Interviewer: What is the target?

Designer: A bacterial acylphosphatase, a small enzyme that hydrolyses acyl phosphates. The binder is a nanobody of 125 residues.

Interviewer: The target sequence is: MSTDGKTIRVVIRGRVQGVSYRAWTKKQADRHGVAGWVRNLPDRTVEALFSGPAEAVDALLAACRRGPFAARVDGIEVSEEAEPAPGAGFNIRA

And the starting nanobody is: DVQLVESGGGLVQPGGSLRLSCAASGRTFTILMMGWFRQAPGKAREFVVAINFLGGTSDAVSLEGRFTISRDNAKNTVYLQINSLRPEDTAVYYCASSRFWSRTGYDLPSEYSYWGQGTLVTVSS

Folding the sequences together gives this model.
């Protein structure tokens, strides 16, 4: 029995807006069973919340380093989030 | 917050080997990079080697591959294996961790969020 769920806030920098990064991230999150959200920020970064089993969140984070074909990921920052996002599934936010 | 504790330093003879440990505790799941730096007396802190959250490693070319980083995720510990020790390797060795990963910034001290207190390695006969 596992008790090792994980919730992280992530900021992704690089050529990551206008390259289908959010849609790609949602597809990856759905595949890994990770809840949360992803959105563009005004400073041209992408922000996300990943919540789920620790191994699944780690796999999603590894995928985010690669990103979709047209993206170039130059940096990733993580921080701890105290509460999981409410609701199920993974959504793109405005 | 992440706390880092180095151990394994000491006095060794030239040509010897030494293995340093760095145990991480606290919010360790936020760690995206860990690295080793060293500082000899009167010198700037110098990059030695780093490992990222995918297991990829990078080392300082000037150290000629004598320094190898490894990781034991179950123990939240990284190790620095130092081979073919030379007197110029005498320094305080620091473990550092970062909640940032960057493609090219792994050798910059400013990219690391948390630091250990250091462990002294002395190489002399």
């Amino acid at each position: 029995m596992s008790t090792d769920g994980k919730t992280i806030r992530v900021v992704i920098r690089g050529r990551v807006q206008g390259v289908s990064y959010r849609a790609w991230t949602k597809k990856q999150a759905d595949r890994h069973g990770v809840a949360g959200w992803v959105r563009n920020l005004p400073d041209r970064t992408v922000e996300a919340l990943f919540s789920g089993p620790a191994e699944a969140v780690d796999a999603l984070l590894a995928a985010c380093r690669r990103g979709p074909f047209a993206a170039r990921v130059d940096g990733i920052e993580v921080s701890e989030e105290a509460e999981p996002a409410p609701g199920a599934g993974f959504n793109i936010r405005a | 917050d992440v706390q880092l504790v180095e151990s394994g330093g000491g006095l060794v003879q030239p040509g010897g080997s030494l293995r340093l440990s760095c145990a991480a505790s606290g919010r360790t799941f936020t760690i995206l990079m860990m690295g080793w730096f060293r500082q000899a007396p009167g010198k700037a802190r110098e990059f030695v080697v780093a490992i990222n959250f995918l297991g990829g490693t990078s080392d300082a070319v000037s150290l000629e591959g004598r320094f190898t980083i490894s990781r034991d995720n179950a123990k939240n510990t990284v190790y620095l294996q130092i081979n073919s020790l030379r007197p110029e390797d005498t320094a305080v060795y620091y473990c550092a961790s970062s909640r940032f990963w960057s493609r090219t910034g792994y050798d910059l001290p400013s990219e690391y969020s948390y630091w250990g207190q250091g462990t002294l390695v002395t190489v002399s006969s």

Where do they meet?

Designer: Numbering each chain sequentially, without an antibody scheme, the site centres on the target strand from Arg72 to Glu80, along with nearby Ile8 and the helix bearing Leu61, Ala62 and Arg65. The binder's CDR3 runs along the strand, CDR1 covers its Glu80 end, and CDR2 meets the helix. All structures and outcomes here are computed predictions, with nothing measured. Each variant is compared with the parent sequence, meaning the best design so far.

Interviewer: What happens with L32V+S102Y?

Designer: The binder's Leu32, in CDR1, rests against the target's Ile76 and Val78, while Ser102, in CDR3, only grazes Asp74 and Gly75. The variant ranks far worse, with no reliable placement on the target. Valine may be too short or tyrosine too bulky, but the pair hides which matters.

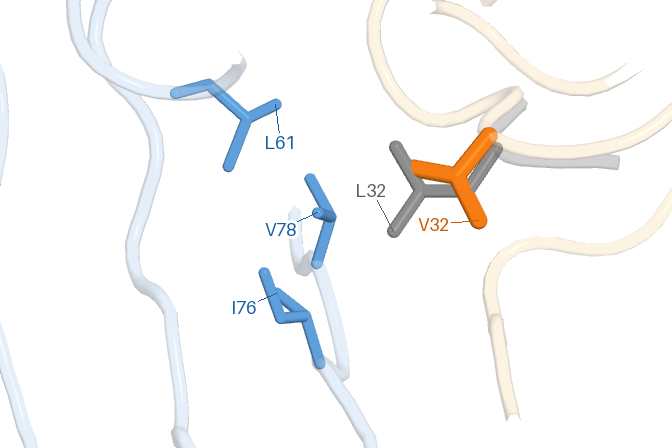
L32V beside target Leu61, Ile76 and Val78, with the old side chain gray, the new one orange and target residues blue. The close-ups each come from a single predicted structure, whose polar contacts are dashed; some don't hold up in repeat predictions, and the text doesn't count them.

Interviewer: And R99I?

Designer: Arg99, in CDR3, lies against the target's Glu77, forms a salt bridge with it, and hydrogen-bonds backbone to backbone with Val78. The swap brings a large predicted loss. No dependable pose remains, perhaps because a branched hydrocarbon suits this polar strand edge poorly.

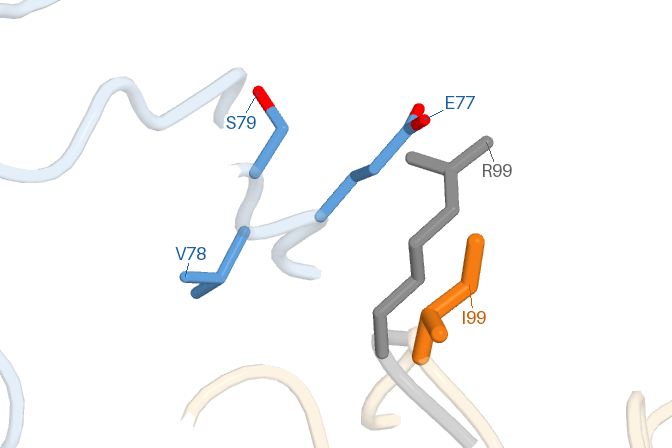
R99I near target Glu77, Val78 and Ser79.

Interviewer: How does L32W+R103W fare?

Designer: Besides replacing Leu32 over Ile76 and Val78, it removes CDR3's Arg103, which has a salt bridge to the target's Asp74 and hydrogen bonds to the backbone of Val73 and Asp74. It ranks much worse and has no settled pose. Crowding at 32 and lost charge pairing at 103 are both plausible causes.

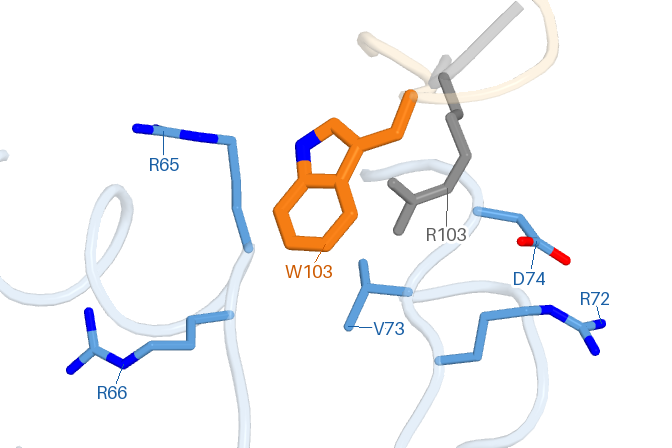
R103W among target Arg65, Arg66, Arg72, Val73 and Asp74.

Interviewer: What about L32I+S102E?

Designer: Again Leu32 starts on the hydrophobic pair Ile76 and Val78, and Ser102 at the fringe of Asp74 and Gly75. The predicted loss is large, and the binder's position becomes uncertain. Isoleucine branches closer to the backbone, and glutamate brings negative charge near Asp74, so either could contribute.

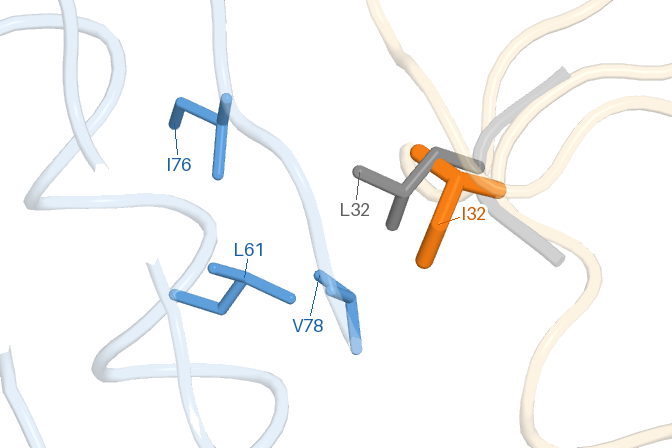
L32I beside target Leu61, Ile76 and Val78.

Interviewer: What does R99N do?

Designer: It gives up Arg99's salt bridge and packing with Glu77. This variant ranks better and becomes the parent sequence. Asn99 keeps the backbone bond to the target's Val78 and adds another hydrogen bond to that residue's backbone. Elsewhere, the binder's Thr30 now touches Val78, and its Trp101 touches Asp74. A short amide seems well matched to the strand's exposed backbone.

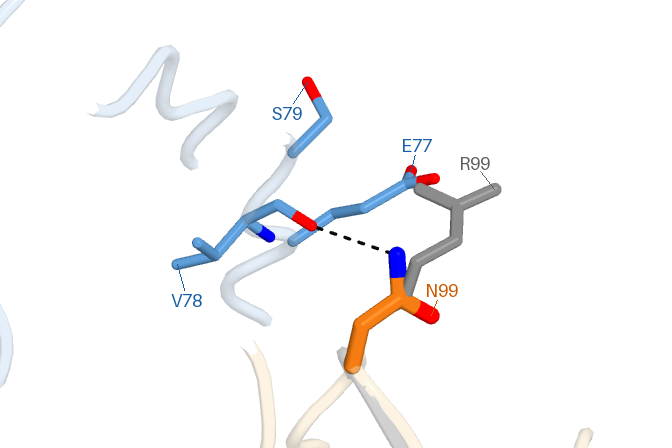
R99N alongside target Glu77, Val78 and Ser79.

Interviewer: With Asn99 in place, what comes of F29L+S102E?

Designer: Phe29, in CDR1, contacts the target's Ile8 and Glu80, and Ser102 still skims Asp74 and Gly75. The result is a predicted loss. Leu29 touches Lys6 and Glu80, Glu102 forms a salt bridge with Arg13, and the binder's Thr30 reaches Ser79 and Glu80. However, its Arg27 loses a salt bridge with Glu80. The new charge pair apparently fails to offset the other changes, though neither swap can be blamed alone.

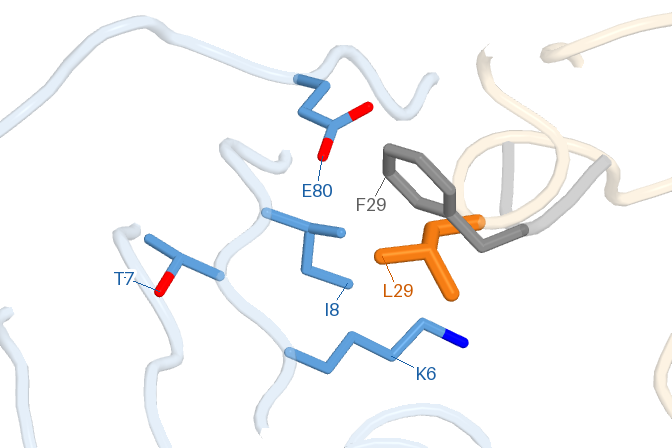
F29L near target Lys6, Thr7, Ile8 and Glu80.

Interviewer: How about R103N?

Designer: Arg103 bonds to Val73 and Asp74, though it also sits near the target's positively charged Arg65 and Arg72. Asparagine ranks far worse, leaving no trustworthy pose. I infer that arginine's reach and its pairing with Asp74 outweigh any repulsion from those neighbours.

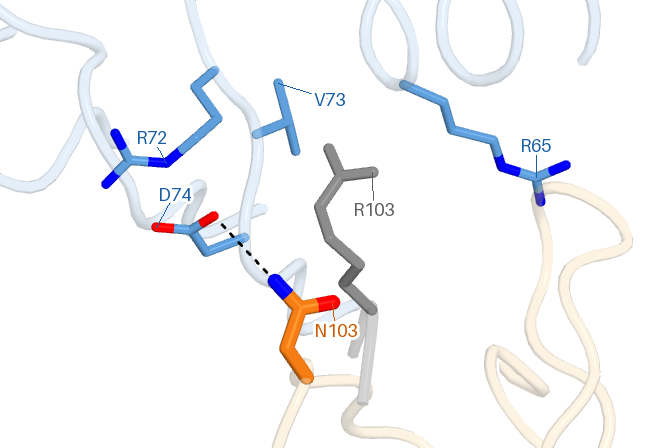
R103N among target Arg65, Arg72, Val73 and Asp74.

Interviewer: And L32Y+S102D?

Designer: The swaps replace Leu32 on Ile76 and Val78, and Ser102 beside Asp74 and Gly75. A large predicted loss follows, with no convincing arrangement of the complex. Tyrosine might overfill the leucine's space, or aspartate might repel Asp74.

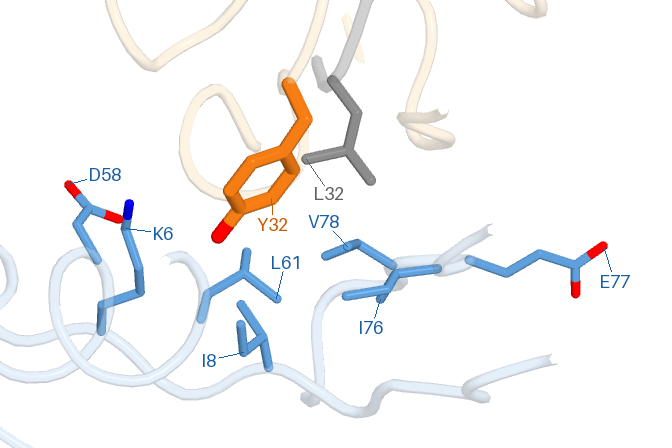
L32Y with target Lys6, Ile8, Asp58, Leu61, Ile76, Glu77 and Val78.

Interviewer: What happens when neighbours change together, in S102H+R103V?

Designer: Ser102 contributes little contact, whereas Arg103 holds Val73 and Asp74. The pair ranks much worse and cannot be placed reliably. Valine can form neither a salt bridge nor side-chain hydrogen bonds, which may be explanation enough, so histidine's effect is unknown.

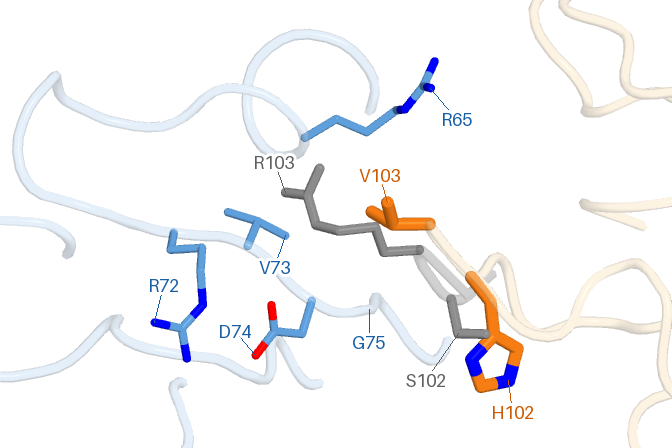
S102H+R103V near target Arg65, Arg72, Val73, Asp74 and Gly75.

Interviewer: How does T30H+N99L compare?

Designer: Both old residues meet the target's Val78, Thr30 by packing from CDR1 and Asn99 through hydrogen bonds. The variant falls far below the parent sequence in rank, and its pose is unresolved. Leucine lacks asparagine's amide, a possible cause, but histidine may contribute too.

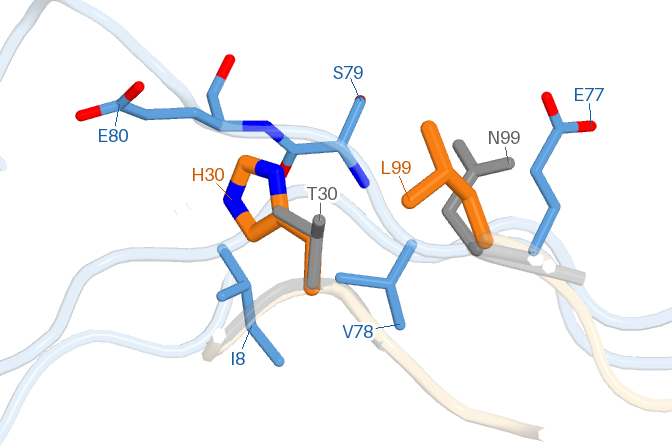
T30H+N99L laid onto the parent sequence's pose, near target Ile8, Glu77, Val78, Ser79 and Glu80.

Interviewer: What about S102V alone?

Designer: Ser102 makes only glancing contact with Asp74 and Gly75, yet the predicted loss is large. Valine touches the same residues just as lightly, so the contacts don't explain it. Serine's small size or hydroxyl may help the loop hold its shape.

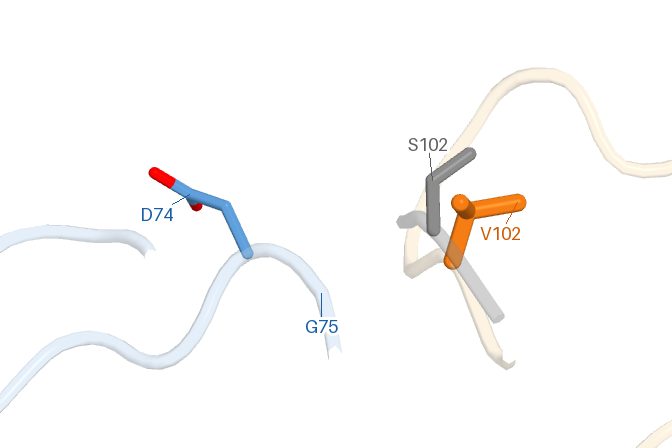
S102V beside target Asp74 and Gly75.

Interviewer: And N99L alone?

Designer: Asn99 has its two hydrogen bonds to Val78's backbone. Leucine ranks far worse. It keeps the backbone-to-backbone bond but loses the other. The binder's Phe29 also leaves Ile8 and Thr30 leaves Val78, although Phe53 gains contact with Ala62. Together with isoleucine, this suggests that position 99 needs a polar side chain.

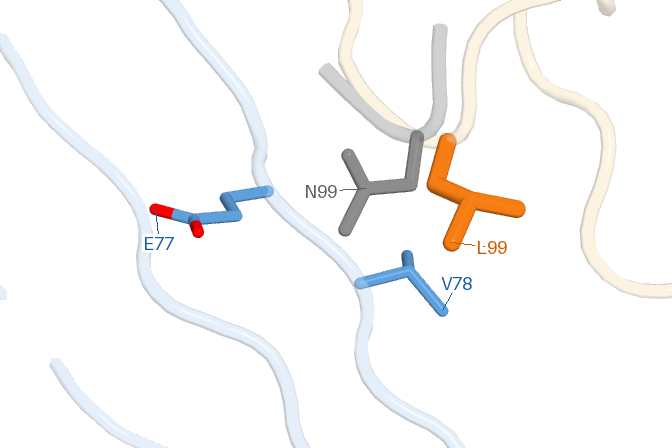
N99L beside target Glu77 and Val78.

Interviewer: What does T30F+F53S give?

Designer: Thr30 touches Val78, and Phe53, in CDR2, leans on the target helix at Leu61. This one ranks worse. Phe30 spreads across Ile8, Val78, Ser79 and Glu80, but Ser53 makes no lasting contact. The binder's Phe29 gains Lys6, while it and Arg27 stop packing against Glu80, and Trp101 loses Asp74. The cost could come from uncovering Leu61 or from rearranging CDR1.

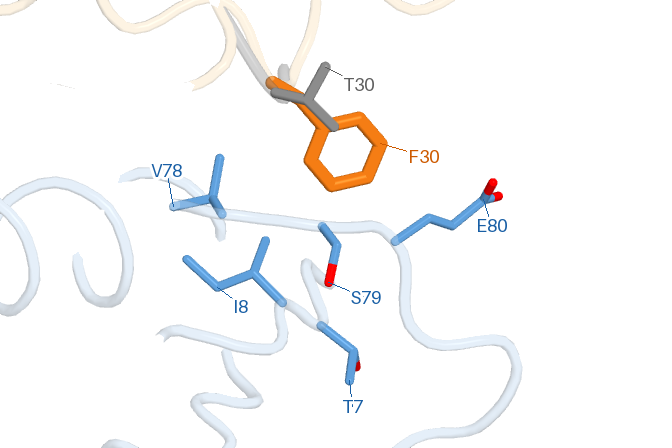
T30F with target Thr7, Ile8, Val78, Ser79 and Glu80.

Interviewer: What about F29S+T30L?

Designer: In the parent sequence, Phe29 covers Ile8 and Glu80, with Thr30 on Val78. The pair yields a predicted gain, and both swaps are carried forward. Ser29 touches Lys6, while Leu30 lies across Val78, Ser79 and Glu80. Shrinking one residue may let its neighbour settle onto the strand, though the credit belongs to them jointly.

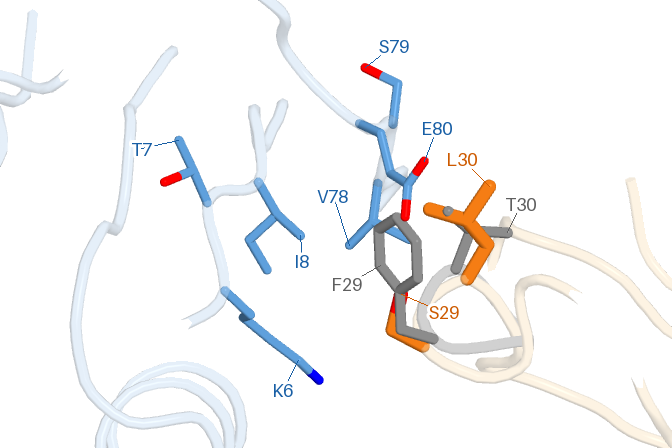
F29S+T30L near target Lys6, Thr7, Ile8, Val78, Ser79 and Glu80.

Interviewer: L30T+N99R restores two starting residues. What is the result?

Designer: Leu30 spans Val78 to Glu80, and Asn99 both bonds to and rests against Val78. The ranking is essentially unchanged, so the parent sequence stays. Thr30 reaches the same three residues, Arg99 regains its Glu77 salt bridge, and the binder's Phe100 loses contact with Ile76. With serine at 29, either combination appears workable.

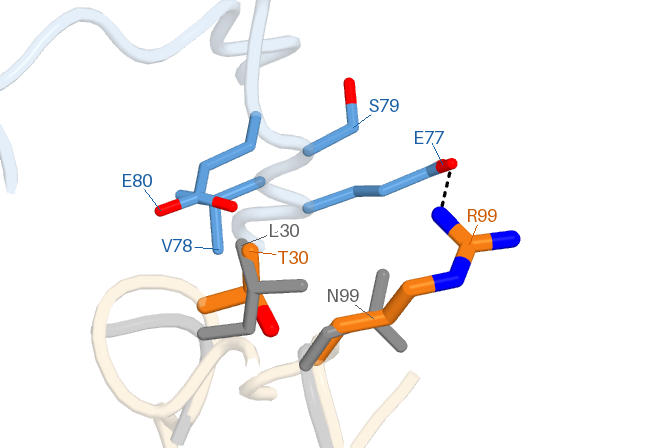
L30T+N99R along target Glu77, Val78, Ser79 and Glu80.

Interviewer: And F100R+P109L?

Designer: Both are in CDR3, where Phe100 lies over the target's Gly75, Ile76 and Glu77, and Pro109 has no persistent target contact. The variant ranks better and becomes the parent sequence. Arg100 packs against Glu77 and forms a salt bridge with it, while Leu109 stays off the target. Pairing that acid again is the likelier explanation, but replacing proline could also alter the loop.

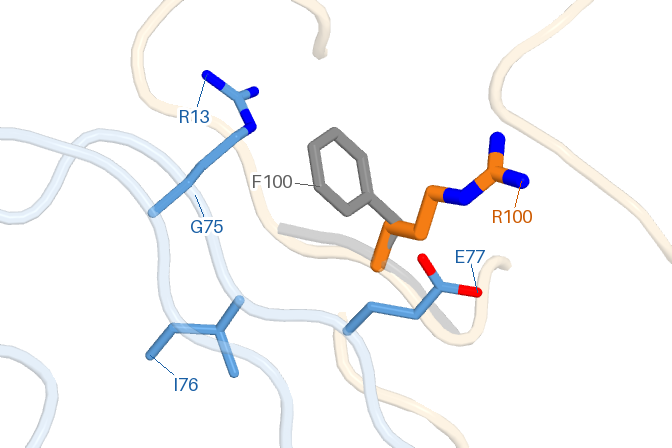
F100R near target Arg13, Gly75, Ile76 and Glu77.

Interviewer: What does F53W do?

Designer: Phe53 contacts Leu61 on the helix. Tryptophan leaves the ranking about level and is not kept. The larger ring reaches Arg65 and Ile76 as well as Leu61, but the binder's Arg100 loses its salt bridge with Glu77. Those effects may cancel.

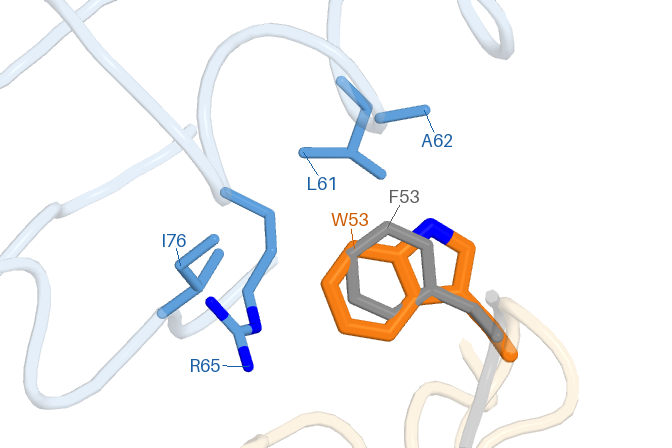
F53W against target Leu61, Ala62, Arg65 and Ile76.

Interviewer: How does R103Y fare?

Designer: Arg103 now packs against Arg72 and Asp74, retaining its salt bridge and hydrogen bonds. Tyrosine brings a large predicted loss, and no credible pose emerges. Like the other replacements here, it is uncharged, so bulk and a hydroxyl seem unable to stand in for arginine.

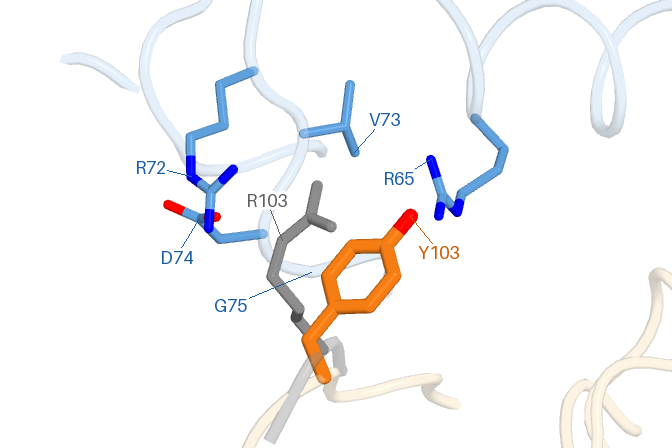
R103Y laid onto the parent sequence's pose, near target Arg65, Arg72, Val73, Asp74 and Gly75.

Interviewer: Which design comes out best overall?

Designer: The one carrying F29S+T30L+R99N+F100R+P109L. It ranks far better than the start, and its interface is predicted with confidence.

Its sequence is: DVQLVESGGGLVQPGGSLRLSCAASGRTSLILMMGWFRQAPGKAREFVVAINFLGGTSDAVSLEGRFTISRDNAKNTVYLQINSLRPEDTAVYYCASSNRWSRTGYDLLSEYSYWGQGTLVTVSS

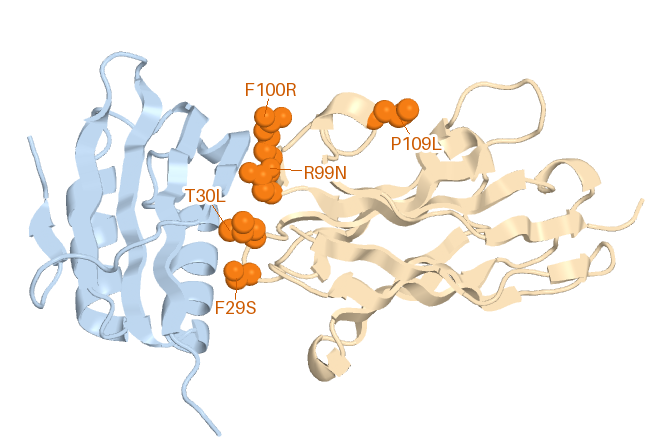
The final complex, with the target pale blue, the binder pale orange and side chains that differ from the start as orange spheres.

Interviewer: So what does this target want from a binder?

Designer: The predictions favor a CDR3 that pairs with the target strand's backbone and complements its acids. Arg103 bonds to Val73 and Asp74, and Arg100 pairs with Glu77. Position 99 suits a polar residue, with asparagine bonding to Val78 and arginine also workable. Trp101, which no variant changes, bonds to Ile76's backbone and covers Arg65 and Val73 through Ile76.

Around that core, they favor hydrophobic packing: Leu32 on Ile76 and Val78, an aromatic at 53 on Leu61, and a small residue at 29 combined with Leu30 along the strand. The unchanged Leu54 meets Ala62 and Arg65, and Arg27 pairs with Glu80.

They argue against replacing Arg103, putting aliphatic side chains at 99, or enlarging Ser102, despite its light contact. Leu32 is also safest kept, although every swap there comes with a second one. Extra contacts alone do not ensure a predicted gain, especially when an existing salt bridge is lost along the way.